A binder for this site has to satisfy two kinds of chemistry at once. Aromatic and small nonpolar side chains ask for close, greasy contact, while arginines scattered among them ask for negative charge. The target was a soluble lytic murein transglycosylase-like protein from *Natronocella acetinitrilica*, possibly one domain of it. The binder was a 93-residue minibinder. Every structure and every binding outcome described here was computed, and none was measured.

Target sequence: MMAPDFPPDPSGHRPVPAHVQEQCVNYAAAQYQIHPLVLHAIAEVEGGQIGMASRNANGTYDLGVMQINTINLPLIERHFPRVGWRELVWSPCVNIAIGAWFLRRKIDEVGGDFWRGVGNYHSATPRHHNRYKRLVHDTYQRLRAERMARAAN

Starting design: MVISLKEIVKELEENPEGPDIYRLPGYKDKILTLEEVKEILNLAMEYLKGKLEEDEIVAVVVEFRDKETGKRKKAVGVVDKGWNPDFEPIIID

A model of the two together, with the target as the first chain:
Amino acid sequence: MMAPDFPPDPSGHRPVPAHVQEQCVNYAAAQYQIHPLVLHAIAEVEGGQIGMASRNANGTYDLGVMQINTINLPLIERHFPRVGWRELVWSPCVNIAIGAWFLRRKIDEVGGDFWRGVGNYHSATPRHHNRYKRLVHDTYQRLRAERMARAAN
Amino acid sequence: MVISLKEIVKELEENPEGPDIYRLPGYKDKILTLEEVKEILNLAMEYLKGKLEEDEIVAVVVEFRDKETGKRKKAVGVVDKGWNPDFEPIIID
């Protein structure tokens, strides 16, 4: 088994261009029935970028735009055989779609309890779950208010 | 095609898949234009918006046969308290 070619050079990562993220999010949102502003909110809270691999204390990495953890790679590869760590690091639409797929799984695991699923996207540990859920919810509310303000004008 | 708000509401109330996803199965084999499917979605989403609590989010899915191509497609709209009809639904294969 070959070790991944990381950490990627941190100076080499870059944000997803806004129009690319919009397209990626809209498609993933429709495919997995997630509100597109929630996917935008997760991307903002996670702070991930194209080319990013953020090392965790346990030796795993959080990959790309949605900061998908490498512990999930076996599960992802079972469902998407052509998606590996390289695609998650470098392909923003693949990364966002896999993030949306994983979020949909978390929501379905709790019987469609949407915000509980969002909290579980990050962690099942109660403290981390609640903090993450609050951050994503507050970010979503801000984005929604901005969208509504634009529509009113 | 004649679009019936009464039939849409009936399907929404009788066939919840889960608390955050609603499907309208009555259109699965219907041949529809994009304008007709947008009207169906907008009626469903307007009805659901009126029933939502402040932080609730739901999706509406309509499977149909596209009149222009003959192919089966899905139209997806996601509704919260900030939704309005200018927010375009997404059509996927």

On the target, Phe114, Trp115 and Tyr140 formed an aromatic patch beside His35, with Tyr27 and Ala30 offering further nonpolar surface. Arg104, Arg144 and Arg147 supplied the positive charge. In the starting model, the binder's Ile57 lay against the aromatic patch, its strand residues Ile90 and Ile92 covered the helix bearing Ala30, and its Asp20 paired with Arg104.

## Mutant 1: positions 20 and 80

Together, p.Asp20Ile and p.Asp80Tyr left the binder a much weaker binder, by prediction. Both residues lay in loops. Asp20 had formed a salt bridge with target Arg104, and Asp80 had hydrogen-bonded to His35 and Tyr140. The model gave no reliable placement for the mutant. Isoleucine carries no charge to pair with Arg104, which may have contributed.

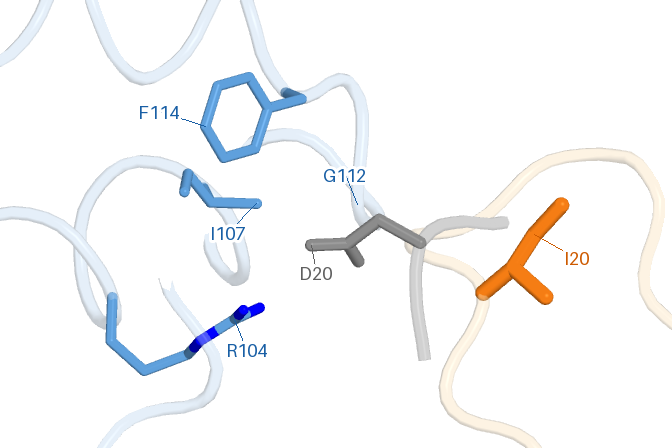
p.Asp20Ile laid onto the earlier design's pose, with the old side chain gray, the new one orange, and target residues Arg104, Ile107, Gly112 and Phe114 blue. Dashes in these pictures mark polar contacts in a single prediction; the description keeps to bonds found in a majority of the models.

## Mutant 2: positions 19, 21 and 23

Grafting p.Pro19Ala, p.Ile21Ser and p.Arg23Tyr onto the best design so far was predicted to loosen its grip on the target greatly. Pro19, in a loop, had rested on Gly111 and Gly112; Ile21, on the first strand, had covered Gln33 and Arg104; Arg23 had made only slight contact with Gln33. The new contacts could not be modelled with confidence. Serine's smaller, more polar side chain probably covered less of the target than isoleucine.

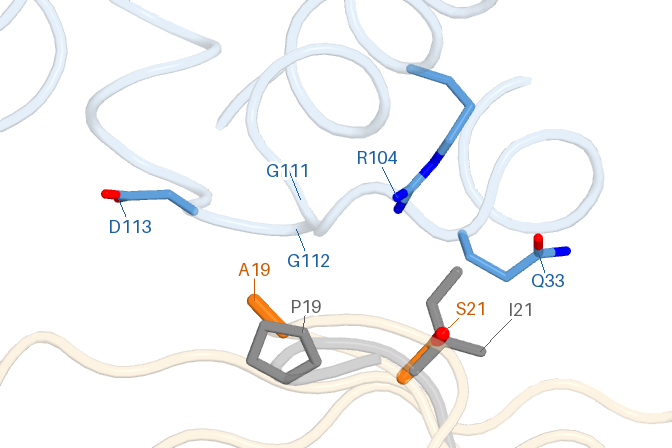
p.Ile21Ser and p.Pro19Ala laid onto the earlier design's pose, near target residues Gln33, Arg104, Gly111, Gly112 and Asp113.

## Mutant 3: positions 57, 61 and 92

The mutant carrying p.Ile57Trp, p.Val61Thr and p.Ile92Trp was probably much looser than the best design so far, according to the model. Ile57, in a loop, had nestled among His35, Phe114, Trp115 and Tyr140. Val61 had touched Gln33, and Ile92 had covered Tyr27 and Ala30, both from strands. No dependable interface was predicted afterwards. Tryptophan is far bulkier than isoleucine and may not have fitted these places.

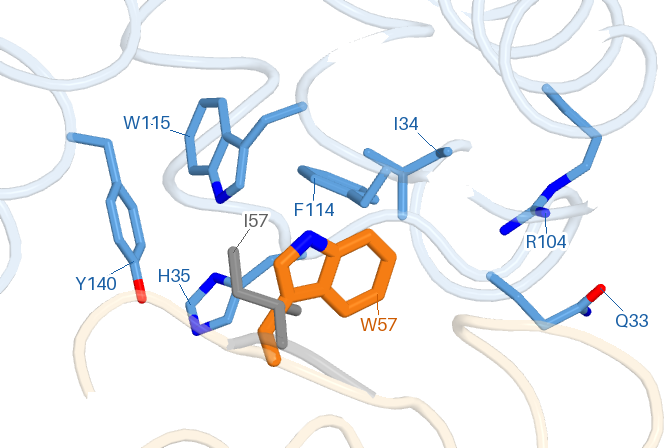
p.Ile57Trp laid onto the earlier design's pose, with target residues Gln33, Ile34, His35, Arg104, Phe114, Trp115 and Tyr140.

## Mutant 4: positions 19, 21 and 92

With p.Pro19Val, p.Ile21Leu and p.Ile92Met, the design became a much weaker binder in the prediction. All three replacements were nonpolar, as were the residues they displaced from Gly111 and Gly112, from Gln33 and Arg104, and from Tyr27 and Ala30. The predicted pose was too uncertain to show what had changed, so the contacts did not explain the loss.

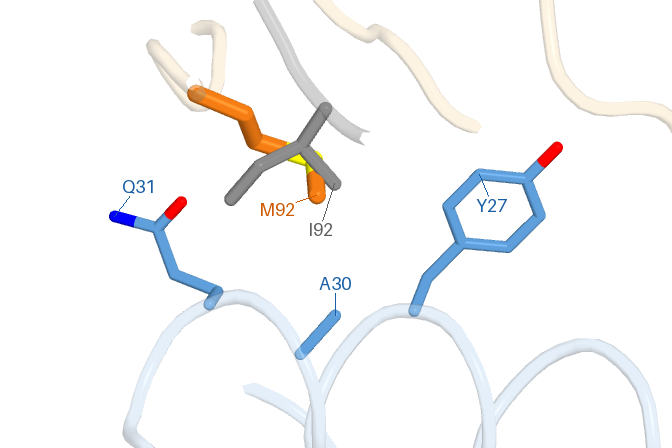
p.Ile92Met near target residues Tyr27, Ala30 and Gln31.

## Mutant 5: positions 21, 23 and 78

Adding p.Ile21Leu, p.Arg23Glu and p.Val78Tyr to the best design so far greatly loosened its predicted grip on the target. Val78, on the third strand, had packed against His35 and Pro36, while Ile21 had covered Gln33 and Arg104 and Arg23 had scarcely met Gln33. The model did not settle on a trustworthy pose. Tyrosine's polar hydroxyl may have suited the site of Val78 poorly, though the other two substitutions could equally have been responsible.

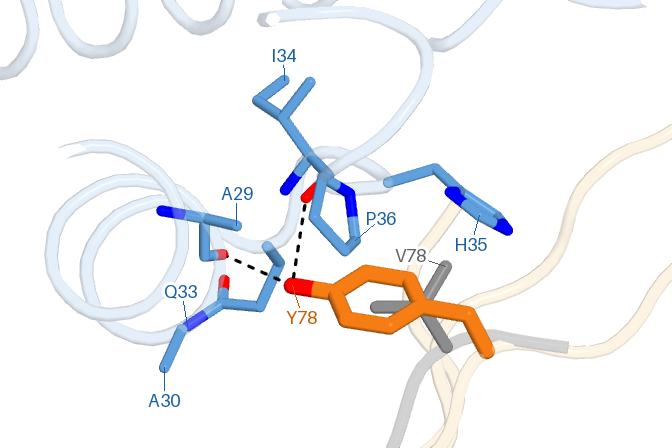
p.Val78Tyr near target residues Ala29, Ala30, Gln33, Ile34, His35 and Pro36.

## Mutant 6: positions 19 and 92

The mutant with p.Pro19Lys and p.Ile92Leu was probably much tighter than the best design so far, as predicted, and both substitutions were carried forward. Lys19 gained a backbone-to-backbone hydrogen bond with Gly111 and still packed on Gly112. Leu92 kept Tyr27 and Ala30. Lysine's backbone is freer to hydrogen-bond than proline's, a plausible source of part of the gain. Elsewhere, Asp20 now touched Gly112 but sat near the like-charged Asp108, and Val78 exchanged Pro36 for Ile34. The two substitutions were not separated.

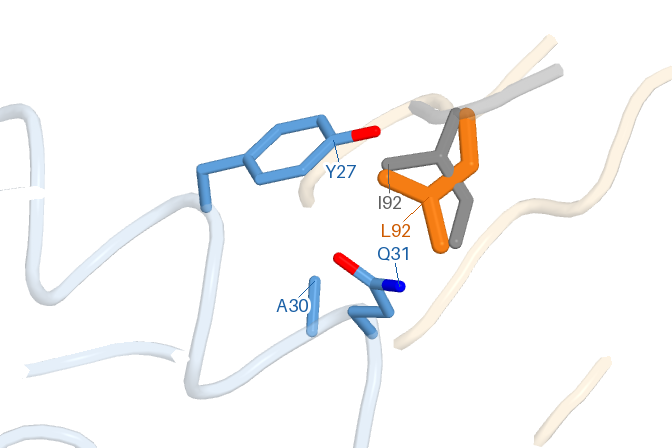
p.Ile92Leu near target residues Tyr27, Ala30 and Gln31.

## Mutant 7: positions 61, 82 and 87

Substitutions p.Val61Ile, p.Gly82Asp and p.Phe87Glu left a much weaker binder, by prediction. Ile61 still packed on Gln33. In its loop, Asp82 used its backbone to hydrogen-bond to Arg144 and also packed on Arg144 and Met148, where Gly82 had made only slight contact. Glu87 exchanged Phe87's packing on Arg147 for a salt bridge with Arg144. Losing the aromatic surface of Phe87 may have cost more than the new charge pair returned, but no single substitution could be blamed.

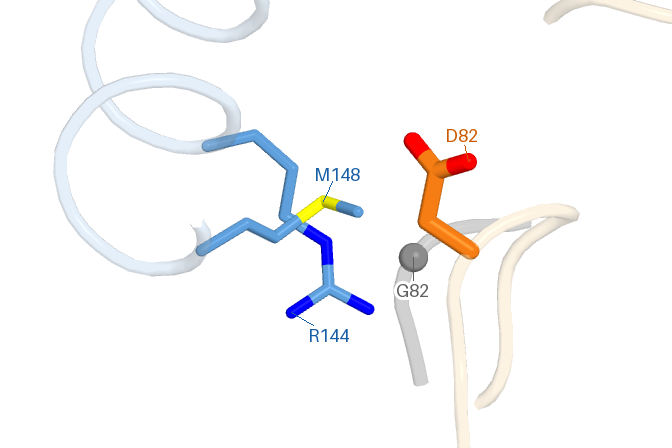
p.Gly82Asp near target residues Arg144 and Met148.

## Mutant 8: positions 19, 23 and 82

Grafting p.Lys19Tyr, p.Arg23Met and p.Gly82Lys onto the best design so far loosened its grip on the target by a wide margin, in the model's estimate. Lys19 had held Gly111 through its backbone and packed on Gly112; Arg23 and Gly82 had contributed little. No firm pose emerged. Lys82 would have brought positive charge towards Arg144, a likely source of repulsion.

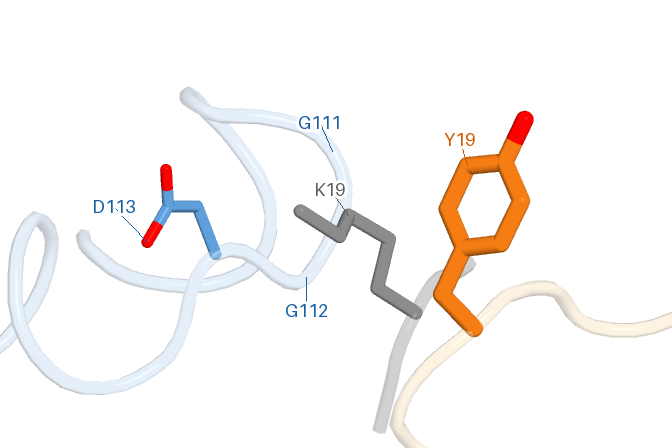
p.Lys19Tyr laid onto the earlier design's pose, near target residues Gly111, Gly112 and Asp113.

## Mutant 9: positions 20 and 84

The mutant bearing p.Asp20Asn and p.Asn84Trp was probably much looser than the best design so far, on the computed ranking. Asp20 had paired with Arg104 and packed on Gly112, despite the nearby Asp108. Asn84, also in a loop, had only grazed Ala151. The mutant's contacts were left unresolved. Asparagine is close to aspartate in size but uncharged, so loss of the salt bridge is a reasonable inference.

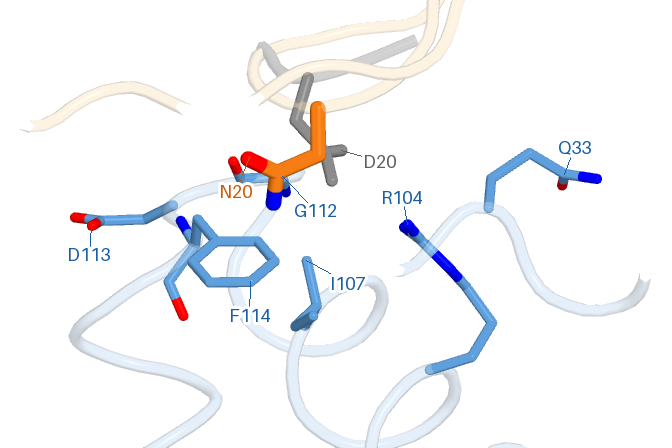
p.Asp20Asn laid onto the earlier design's pose, with target residues Gln33, Arg104, Ile107, Gly112, Asp113 and Phe114.

## Mutant 10: positions 20, 55 and 57

Changing three loop residues, through p.Asp20Lys, p.Asp55Asn and p.Ile57Val, left the design a much weaker binder, as modelled. Asp20 had paired with Arg104, the backbone of Asp55 had hydrogen-bonded to Trp115, and Ile57 had filled the aromatic patch. The replacement contacts remained unclear. Lys20 would have set positive charge against Arg104, probably an unfavorable exchange.

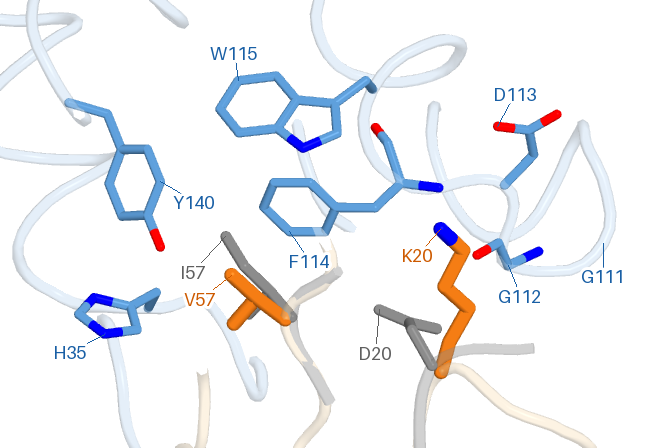
p.Ile57Val and p.Asp20Lys laid onto the earlier design's pose, with target residues His35, Gly111, Gly112, Asp113, Phe114, Trp115 and Tyr140.

## Mutant 11: positions 19, 23 and 57

Introducing p.Lys19Tyr, p.Arg23Tyr and p.Ile57Met into the best design so far was predicted to loosen its grip on the target severely. Lys19 lost its confidently modelled contacts with Gly111 and Gly112, as did Ile57 with His35, Phe114, Trp115 and Tyr140. Methionine is nonpolar like isoleucine, so polarity did not account for the result at position 57, and the contacts offered no further explanation.

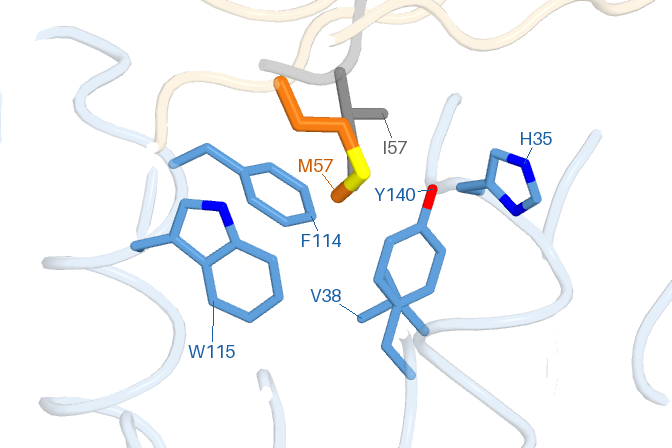
p.Ile57Met near target residues His35, Val38, Phe114, Trp115 and Tyr140.

## Mutant 12: positions 19, 20 and 87

The combination of p.Lys19Arg, p.Asp20Asn and p.Phe87Ser was probably much looser than the best design so far, by computation. Lys19 had bonded to Gly111, Asp20 had paired with Arg104, and Phe87, in a loop near the binder's end, had packed on Arg147. The interface could not be predicted reliably. Since arginine preserved the charge at position 19, the lost charge of Asp20 was a likelier contributor.

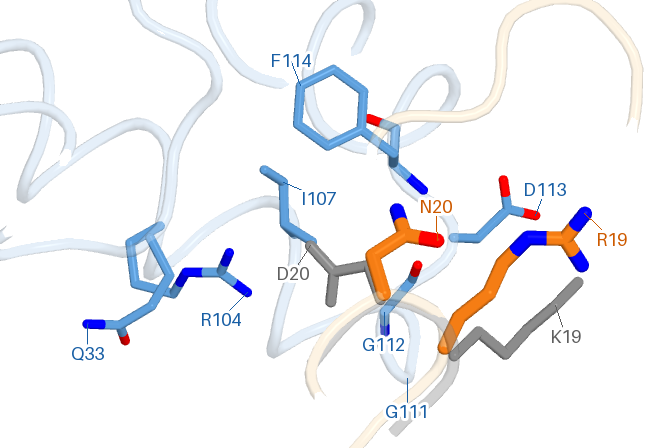
p.Asp20Asn and p.Lys19Arg laid onto the earlier design's pose, with target residues Gln33, Arg104, Ile107, Gly111, Gly112, Asp113 and Phe114.

## Mutant 13: positions 87, 90 and 92

Substitutions p.Phe87Pro, p.Ile90Pro and p.Leu92Ile left a much weaker binder, according to the prediction. Phe87 had packed on Arg147, Ile90 on Ala30, and Leu92 on Tyr27 and Ala30. The last change restored the starting residue. Again the model gave no secure pose. Proline often disrupts strands, so Pro90 may have disturbed the fourth strand itself.

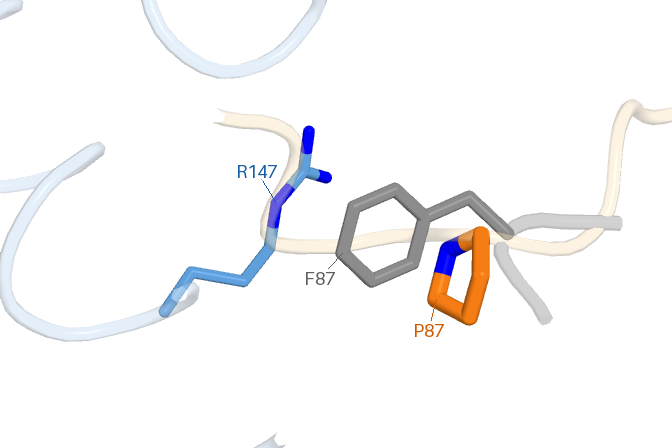
p.Phe87Pro laid onto the earlier design's pose, near target residue Arg147.

## Mutant 14: positions 55 and 87

Grafting p.Asp55Thr and p.Phe87Leu onto the best design so far loosened its grip on the target markedly, again by prediction. Thr55 retained the backbone hydrogen bond to Trp115 and packed on His137. Leu87, however, found no lasting contact in place of Phe87's packing on Arg147, and Val78 lost Ile34. Leucine lacks the flat aromatic ring of phenylalanine, which may explain the missing contact, although Thr55 was not cleared of blame.

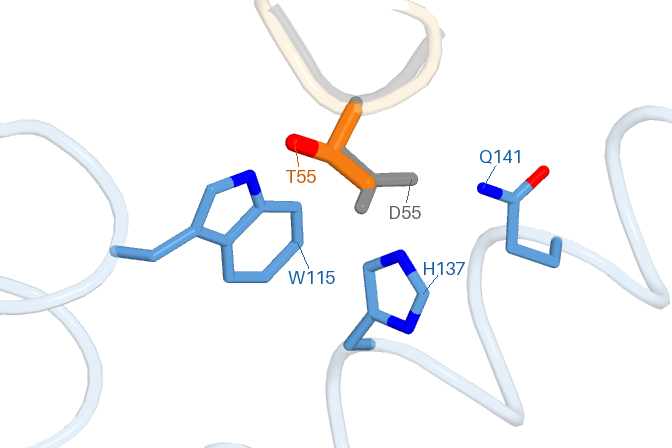
p.Asp55Thr near target residues Trp115, His137 and Gln141.

## Mutant 15: positions 23 and 57

The mutant combining p.Arg23Leu and p.Ile57Gln was probably much looser than the best design so far, in the computed comparison. Arg23 had barely reached Gln33, whereas Ile57 had occupied the patch formed by His35, Phe114, Trp115 and Tyr140. Their replacements were not placed with confidence. Glutamine is polar and probably suited this largely aromatic setting less well.

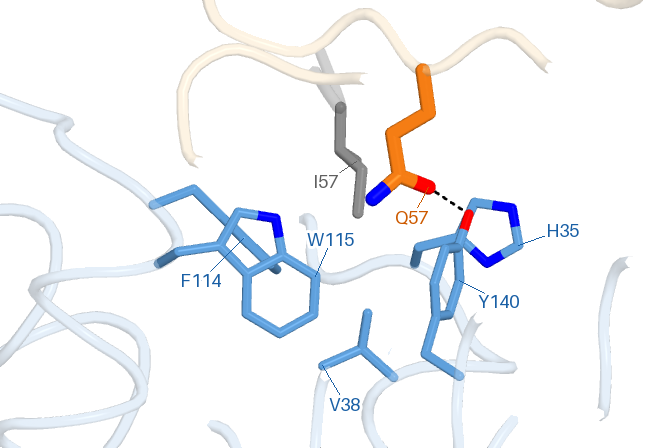
p.Ile57Gln near target residues His35, Val38, Phe114, Trp115 and Tyr140.

## Mutant 16: positions 2, 78 and 82

Together, p.Val2Ile, p.Val78Phe and p.Gly82Asp left the design a much stronger binder, by prediction, and all three were carried forward. Residue 2 made no lasting contact before or after. Phe78 extended Val78's contacts with Ile34 and His35 to Ala29, Gln33 and Pro36, and Asp82 formed a salt bridge with Arg144. Phenylalanine's larger nonpolar surface probably helped, but its share was not isolated. In exchange, Glu54 lost its salt bridge with Arg144, and Asp80 lost its contacts with His35 while gaining packing on Arg144.

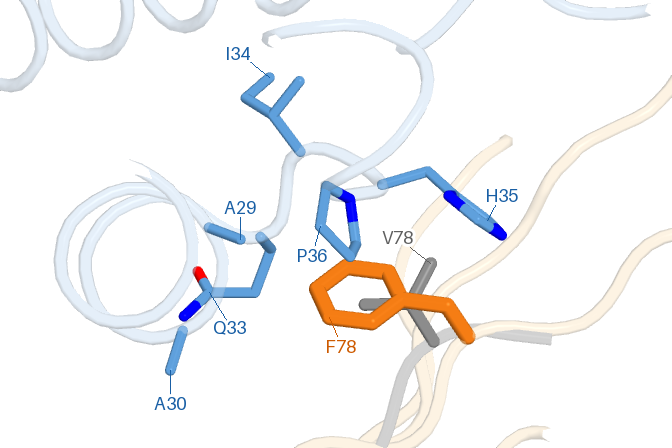
p.Val78Phe near target residues Ala29, Ala30, Gln33, Ile34, His35 and Pro36.

## The final design and what the site favors

The last mutant was the best overall, and was predicted to bind far better than the starting design. It carried p.Val2Ile, p.Pro19Lys, p.Val78Phe, p.Gly82Asp and p.Ile92Leu.

Final design: MIISLKEIVKELEENPEGKDIYRLPGYKDKILTLEEVKEILNLAMEYLKGKLEEDEIVAVVVEFRDKETGKRKKAVGFVDKDWNPDFEPIILD

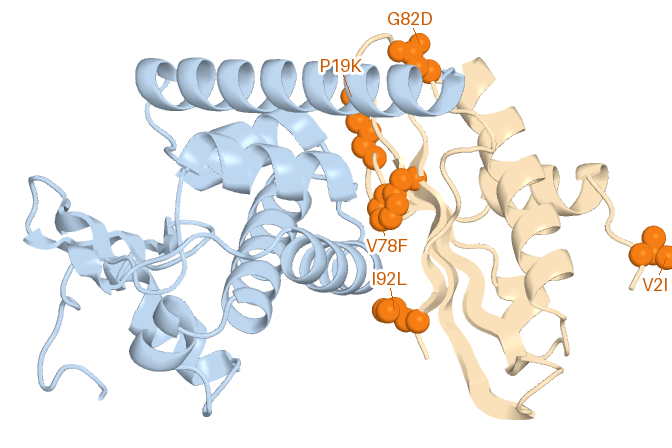
The whole final complex, with the target pale blue, the binder pale orange, and the side chains that differ from the start shown as orange spheres.

The predictions favored a binder that matched nonpolar surface to the target's aromatic and alanine-bearing regions and negative charge to its arginines. At position 57, isoleucine against His35, Phe114, Trp115 and Tyr140 was never bettered: tryptophan, valine, methionine and glutamine all appeared in weaker mutants, always in company. Position 78 favored phenylalanine, and position 92 leucine, each within a successful combination.

Asp20 was best kept for Arg104, since isoleucine, asparagine and lysine all accompanied large predicted losses. Asp82 paired with Arg144 in the final design, yet also occurred in a failed mutant, so its value depended on its partners or remained masked by them. Lys19 was favored beside Gly111 and Gly112, probably more for its backbone bond than its charge. Phe87 was best left alone, as glutamate, serine, proline and leucine all coincided with losses.

The predictions therefore advise against removing negative charge facing Arg104, adding positive charge near Arg144, or placing proline in the fourth strand. Because substitutions were always made together, these remain inferences about positions, not proven effects of single residues.